Mutations in a minibinder against a DUF1883 domain-containing protein

The target was a DUF1883 domain-containing protein, with this sequence: MSVIRTRLKLFGGDTVVVHCSEKCNIHLMCETQPHNGQMTVGFGEILGVSDTDTAYLGVPYSGFWSVIIDAKSDSPEHSVRYLPA

The starting minibinder was: GEIEIDEDGNTVVIETSEYIDLKGNTYTIIEELIISPDGNPIAFVVTVTDSNGNVVFEADFEFPAKTSVKAIAYIEEDENGNLEYIIKIKIEPQ

Predicted complex (target, then binder):
Amino acid sequence: MSVIRTRLKLFGGDTVVVHCSEKCNIHLMCETQPHNGQMTVGFGEILGVSDTDTAYLGVPYSGFWSVIIDAKSDSPEHSVRYLPA
Amino acid sequence: GEIEIDEDGNTVVIETSEYIDLKGNTYTIIEELIISPDGNPIAFVVTVTDSNGNVVFEADFEFPAKTSVKAIAYIEEDENGNLEYIIKIKIEPQ
């Protein structure tokens, strides 16, 4: 099992395409902003596809997003394509 | 390629390449592979700029502990001239 996190600056209407050499769980998570001078780390919205080798992820609004690729093996190959609108 | 040592002792391997689109516009692709003092890859950072220096794409990949990594970033162009930014990564346990 292996997990790769990719942080991307994306805009609403963009598409991210993820291909994996195996079936994996793929999530696109929006980062939340820090609150009121205190640093809070978390994710607001989660979009995802389970047990797939290909995911087309539509970005609903602009912000920093993390793509999480959770593969069952220790040696996956994958690609991330960023398709700006 | 260029190699630098950062303040934490990490090795930063820097590769710079260019892409020229069908209209003749030039883009610079900067890849940074960040390797811990123990020899383990910890991050892969990609920045793409246009000829005016504007950042048009950026990504930061973080790797599991004790992995070997092969990573490459490049640009493809679709039939309509739209740019696609691609990153391919292969990881293996050490």

All structures and mutational effects described here came from computation, and none was measured in an experiment.

The first mutant carried Glu92→Ser, near the end of the binder's seventh strand, where the glutamate only grazed the target's Asp74 and Ser75. The mutation was predicted to be beneficial and was carried forward. Serine stayed just as loosely associated with that loop, while farther along the strand the binder's Glu84 gained packing against target Arg81. Removing a negative charge near Asp74 may have eased a repulsion.

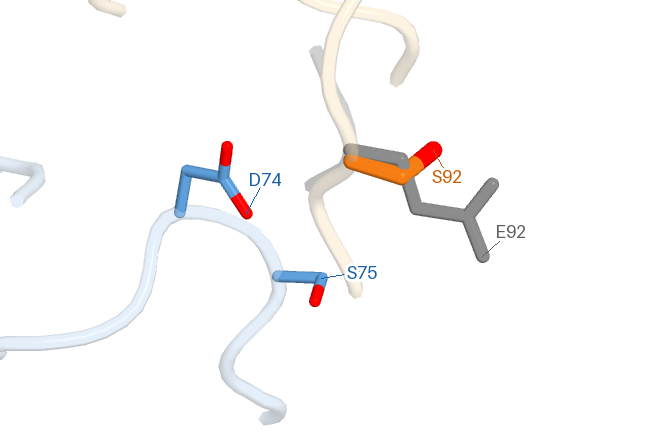
Glu92→Ser beside target Asp74 and Ser75, with the old side chain in gray, the new one in orange and the target's residues in blue. Dashes in these pictures mark polar contacts in a single prediction; a bond that most other predictions lack is treated as absent in the text.

The next mutant combined Glu58→Asp in the fifth strand with Ile87→Val in the seventh. Glu58 had brushed the target's Arg7, Leu8, Lys9 and Phe64, and Ile87 had made a backbone hydrogen bond with target Val80. The pair was predicted to be strongly beneficial, and both joined the running best. Asp58 still lay lightly against Arg7 through Lys9, Val87 kept the backbone bond, and the binder's Ala59 now rested on target Leu8. The shorter side chains may have let the strands settle together, but neither mutation could be credited alone.

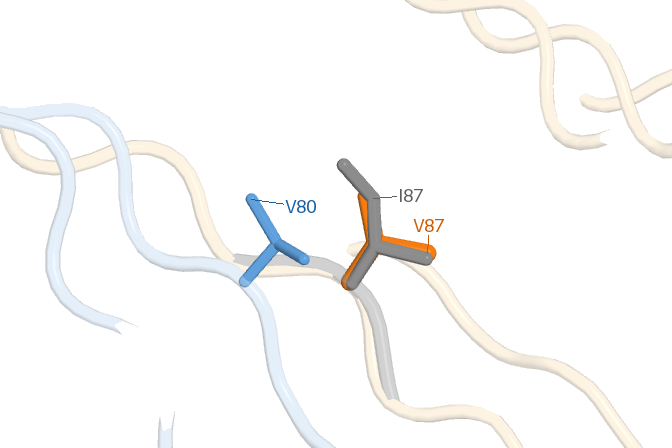
Ile87→Val next to target Val80.

Val87→Lys then put a long, charged side chain on the residue paired with target Val80. This was predicted to be strongly deleterious. No reliable bound arrangement emerged, so there were no new contacts to read. Valine and isoleucine are both hydrophobic and β-branched, which suits a strand, and lysine probably fitted poorly beside the nonpolar Val80.

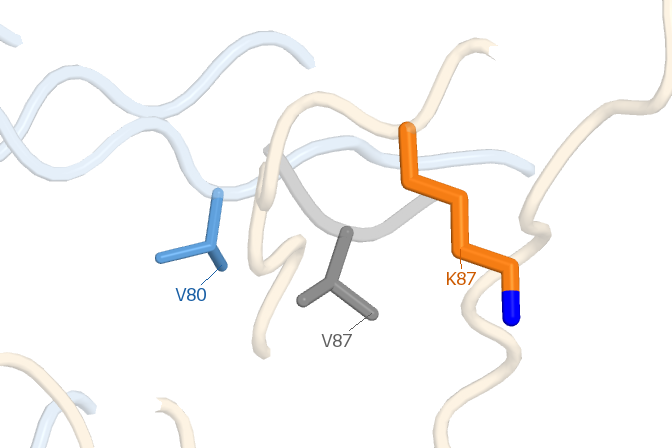
Val87→Lys superimposed on the earlier pose, with target Val80.

Lys88→Gln changed the adjacent binder residue, which had only marginal contact with the target's His78 and Ser79. The prediction was a strongly deleterious effect. Glutamine actually packed more closely against Ser79, so the contacts did not explain the result. The lost positive charge may have mattered, given the nearby target Glu77.

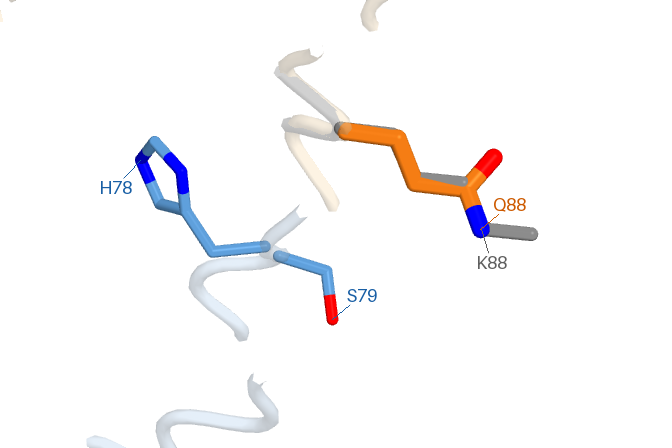
Lys88→Gln with target His78 and Ser79.

Asp60→Ala and Phe61→Trp were made together in the fifth strand. Asp60 had shared a backbone hydrogen bond with target Arg7, and Phe61 had lain against target Thr6 and Val80. The combination was predicted to be neutral and was not kept. Ala60 preserved the backbone bond, which needs no particular side chain, and Trp61 retained both packing partners while adding a hydrogen bond to target His78. Either the changes mattered little or they offset each other.

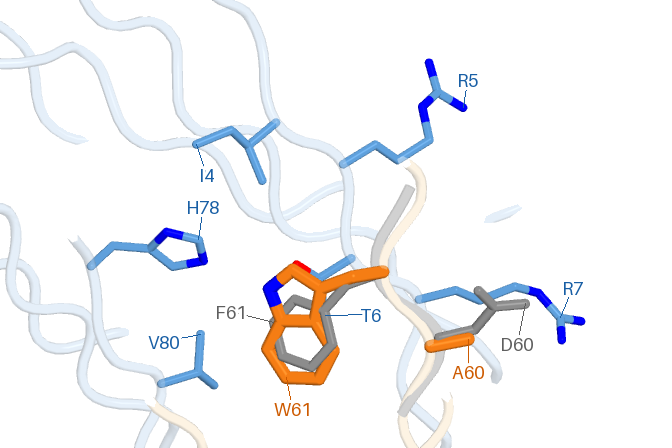
Phe61→Trp and Asp60→Ala among target residues including Thr6, Arg7, His78 and Val80.

Another mutant paired Phe57→Leu with Glu62→Tyr. Phe57 had sat against the target's Leu8 and Tyr82, and the backbone of Glu62 had bonded to that of target Arg5. Together they were predicted to be strongly deleterious, and the binder could not be placed on the target with confidence. A smaller hydrophobic contact at position 57 or the loss of an acid beside Arg5 could each have been responsible.

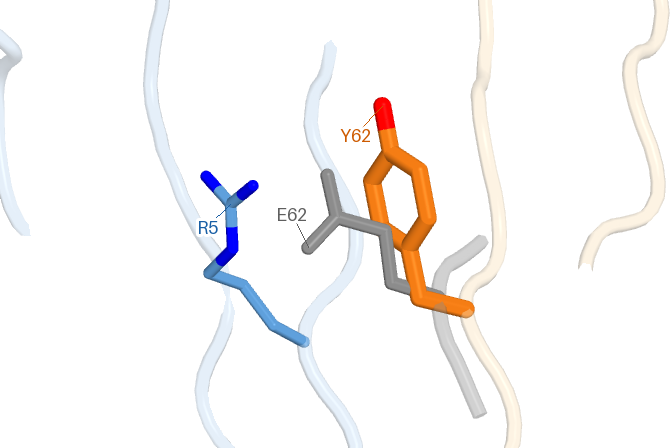
Glu62→Tyr beside target Arg5.

Glu62→Gln, at the same backbone link to target Arg5, came with Ile91→Tyr. Ile91 had packed against the target's Ile4 and Pro76 and made a backbone hydrogen bond with Pro76. This mutant too was predicted to be strongly deleterious, with no dependable model of the complex. Tyrosine may have been too bulky for the space that isoleucine filled, although the charge at position 62 had again been removed as well.

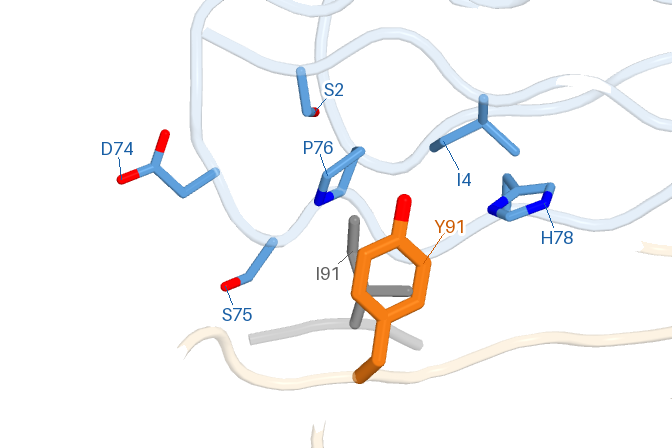
Ile91→Tyr with target Ile4, Pro76 and their neighbors.

Phe61→Leu and Glu62→Trp altered both the ring lying on target Thr6 and Val80 and the residue paired with target Arg5. The predicted effect was strongly deleterious. Trp62 kept the backbone bond and lay along the target's Arg5 and Arg7, but Leu61 packed only against Thr6, and the binder's Ala59 lost its packing with target Leu8. All three mutants lacking Glu62 had fared badly, which suggested a role for an acid near these arginines, though each carried a second mutation.

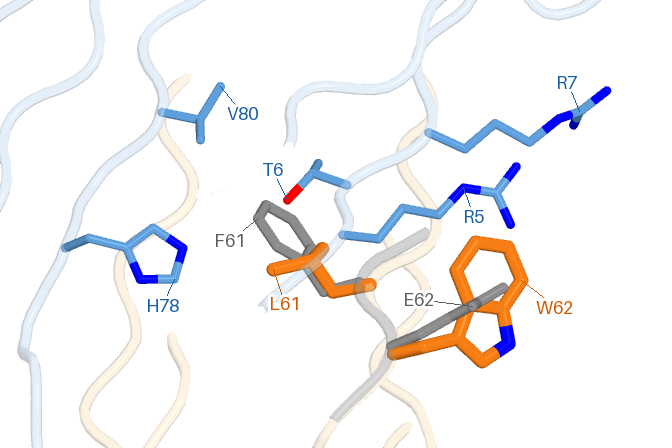
Glu62→Trp and Phe61→Leu with target Arg5, Thr6, Arg7, His78 and Val80.

Tyr85→Val replaced a seventh-strand residue that had a backbone hydrogen bond to target Tyr82 and packed against both Tyr82 and Pro84 of the target. It was predicted to be strongly deleterious, and the binder's position became uncertain. Since valine is well suited to strands, the likely cost was the broad aromatic surface that had covered this end of the target's strand.

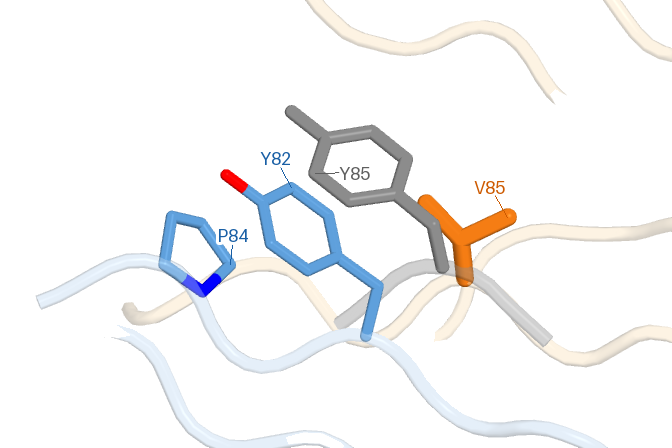
Tyr85→Val overlaid on the earlier pose, with target Tyr82 and Pro84.

Phe61→Thr exchanged the ring that touched target Thr6 and Val80 for a small polar side chain. It was predicted to be beneficial and became part of the running best. Thr61 formed a hydrogen bond with Thr6. Elsewhere the binder's Lys88 gained packing and a salt bridge with target Glu77, while its Ala59 loosened from target Leu8. A strand-favoring residue with a hydroxyl plausibly matched the target's threonine well enough to make the ring unnecessary.

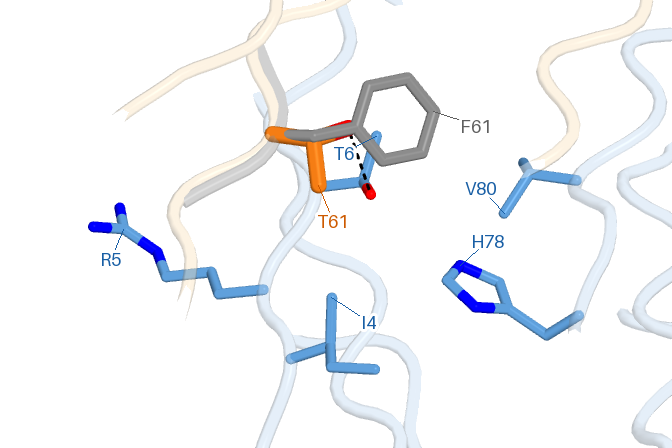
Phe61→Thr with target Ile4, Arg5, Thr6, His78 and Val80.

On that background, Ala59→Gln was combined with Thr61→Tyr. Ala59 had lightly touched the target's Thr6, Arg7 and Leu8, and Thr61 had held the hydrogen bond to Thr6. The double mutant was predicted to be strongly deleterious and gave no trustworthy complex. Position 61 had accommodated phenylalanine and tryptophan earlier, so glutamine at 59 was a reasonable suspect, but giving up the threonine may also have contributed.

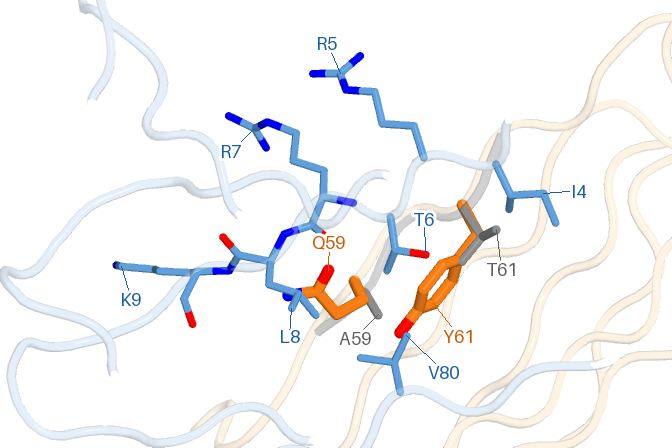
Thr61→Tyr and Ala59→Gln placed on the earlier pose, with target Ile4 through Lys9 and Val80.

Ala59→Arg changed only the alanine facing target Thr6, Arg7 and Leu8. On its own it was predicted to be strongly deleterious, again without a well-defined binding mode. The alanine's sparse contacts apparently did not mean that any side chain would do. A long cation may have been hard to accommodate beside the hydrophobic Leu8, on a target strand that was already positively charged.

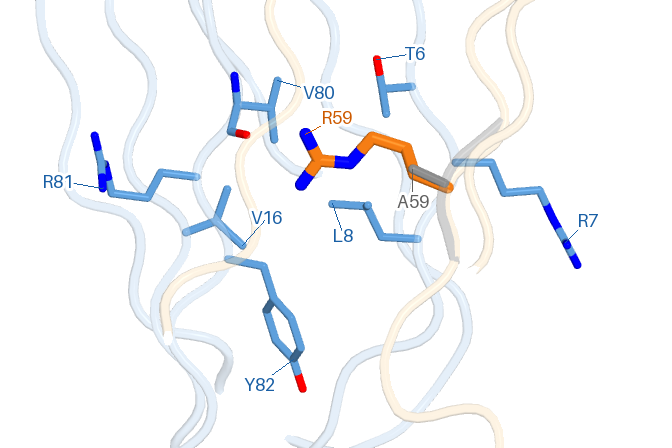
Ala59→Arg superimposed on the earlier pose, with target residues including Thr6, Leu8, Val80 and Tyr82.

Ala59→Phe, at the same lightly engaged position, was accompanied by Glu76→Tyr in the sixth strand, where the glutamate had formed a salt bridge with target Arg81. The two were predicted to be deleterious. Phe59 packed against the target's Thr6, Leu8 and Val80, and the binder's Asp58 and Lys90 gained hydrogen bonds to the backbone of target Lys9 and Ser75, respectively. However, Tyr76 made no lasting target contact, binder Glu84 lost its packing with Arg81, and binder Lys88 lost its packing and salt bridge with target Glu77. The lost charge pairs probably outweighed the added packing, though the two mutations were not separated.

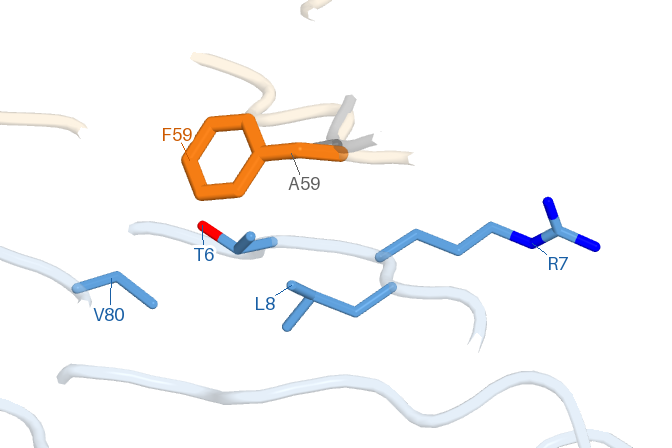
Ala59→Phe with target Thr6, Arg7, Leu8 and Val80.

Asp58→Glu and Asp60→Glu lengthened two acids in the fifth strand. Asp58 had skimmed the target's Arg7, Leu8 and Lys9, and Asp60 had a backbone bond to Arg7. The result was predicted to be neutral, leaving the running best unchanged. Glu58 now leaned on Lys9 and Glu60 kept the backbone bond. With charge and strand pairing preserved, side-chain length seemed to matter little in this combination.

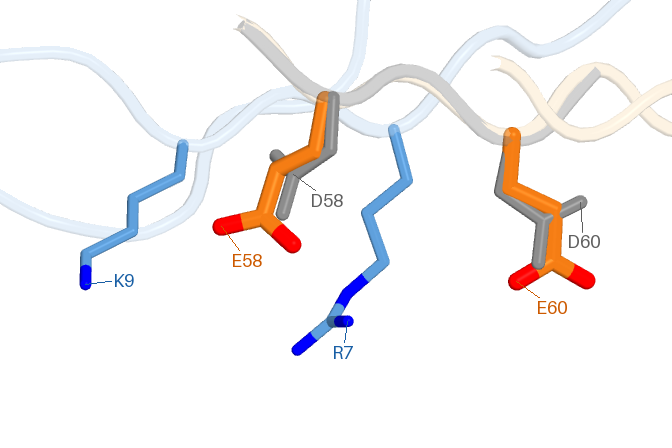
Asp60→Glu and Asp58→Glu with target Arg7 and Lys9.

Ile89→Val trimmed a residue that both packed against target His78 and hydrogen-bonded to its backbone. It was predicted to be neutral and was not retained. Valine kept both interactions, and the binder's Lys90 picked up a hydrogen bond to the backbone of target Ser75. Either β-branched side chain appeared sufficient here.

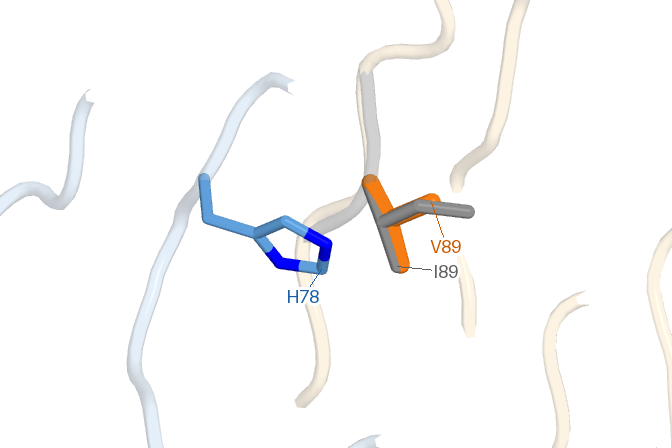
Ile89→Val beside target His78.

Val87→Ile restored the starting residue at the backbone pairing with target Val80. The prediction was neutral, so valine stayed. The backbone bond persisted, although binder Lys88 no longer packed against target Ser79. This argued against valine alone explaining the earlier large gain. Yet restoring Glu58 alongside Asp60→Glu had also been neutral, and both comparisons were made with Thr61 present, so the source of that gain remained unresolved.

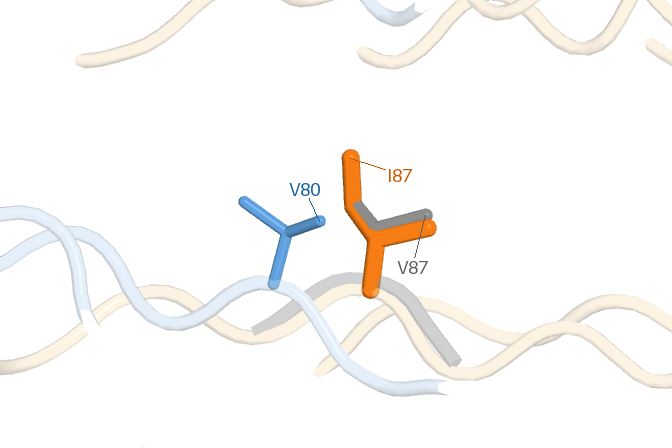
Val87→Ile next to target Val80.

Lys90→Ala shortened a side chain that had rested against target Glu77. This was predicted to be neutral and was not carried forward. Alanine still contacted Glu77, while a salt bridge between binder Glu62 and target Arg5, present in the running best, disappeared. The charge at position 90 seemed dispensable, and the Glu62 salt bridge was apparently not essential in itself.

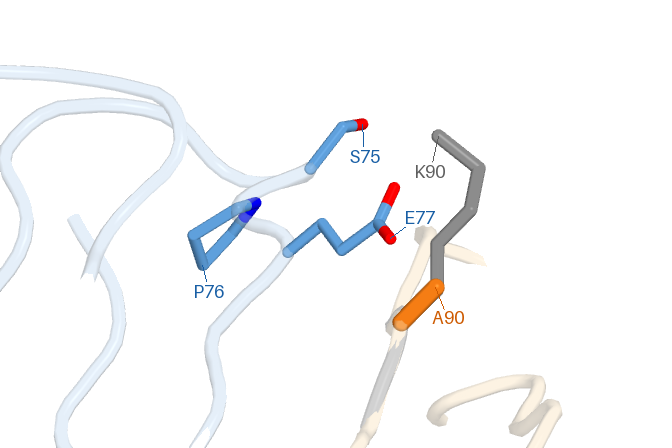
Lys90→Ala with target Ser75, Pro76 and Glu77.

Ile86→Lys introduced a positive charge where isoleucine had packed against target Arg81. The mutation was predicted to be deleterious. Lysine touched both Ser79 and Arg81 of the target, but the binder's Glu76 lost its salt bridge to that arginine and the binder's Glu84 lost its packing with it. The added cation probably repelled Arg81 or competed for the acids around it.

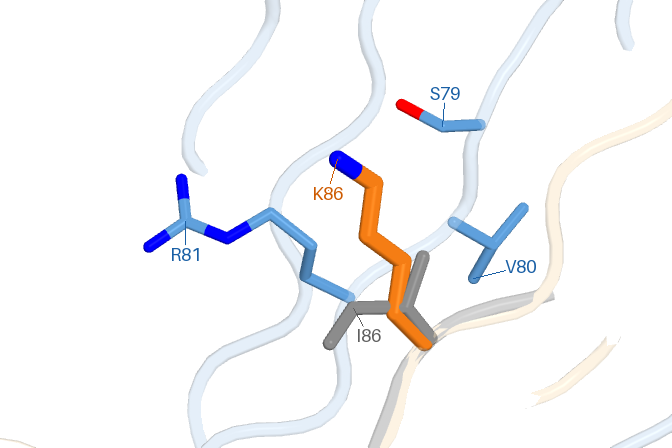
Ile86→Lys with target Ser79, Val80 and Arg81.

The best design overall carried Glu58→Asp, Phe61→Thr, Ile87→Val and Glu92→Ser. Together these were predicted to be strongly beneficial relative to the start, and the interface was modelled with confidence. Its sequence was: GEIEIDEDGNTVVIETSEYIDLKGNTYTIIEELIISPDGNPIAFVVTVTDSNGNVVFDADTEFPAKTSVKAIAYIEEDENGNLEYIVKIKISPQ

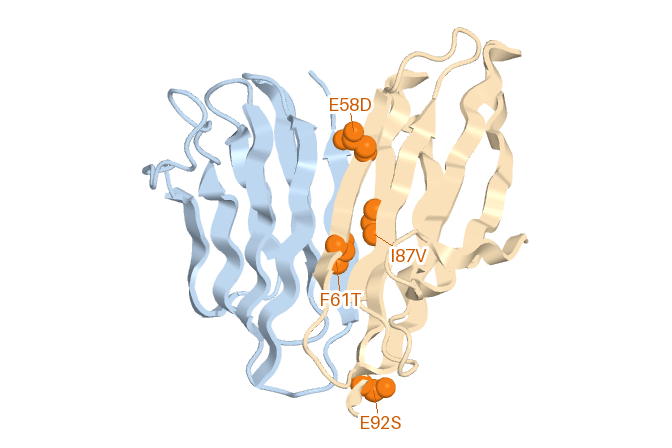
The whole final complex, with the target in pale blue, the binder in pale orange and the side chains that differ from the start as orange spheres.

Taken together, the predictions favored a binder that paired one strand with each of two target strands. Binder positions 60 and 62 made backbone bonds to target Arg7 and Arg5, and positions 85, 87, 89 and 91 did so with target Tyr82, Val80, His78 and Pro76. On this framework they favored an aromatic Tyr85 against target Tyr82 and Pro84, valine or isoleucine at 87 and 89, a small alanine at 59, and threonine at 61 facing target Thr6. The binder's Phe57, Glu62 and Ile91 also looked worth keeping, although each was changed only in double mutants.

The favored charges complemented the target's, with binder Glu76 and Glu84 around target Arg81, a nonpolar Ile86 beside them, binder Lys88 near target Glu77, and serine in place of an acid at 92 near target Asp74. The side chains at binder positions 60 and 90 appeared more forgiving. The changes to avoid were a positive charge at 59, 86 or 87, glutamine in place of Lys88, and loss of the ring at 85. Added contacts were not enough in themselves, and the predictions preferred designs that preserved the strand pairing and the charge network around target Arg81.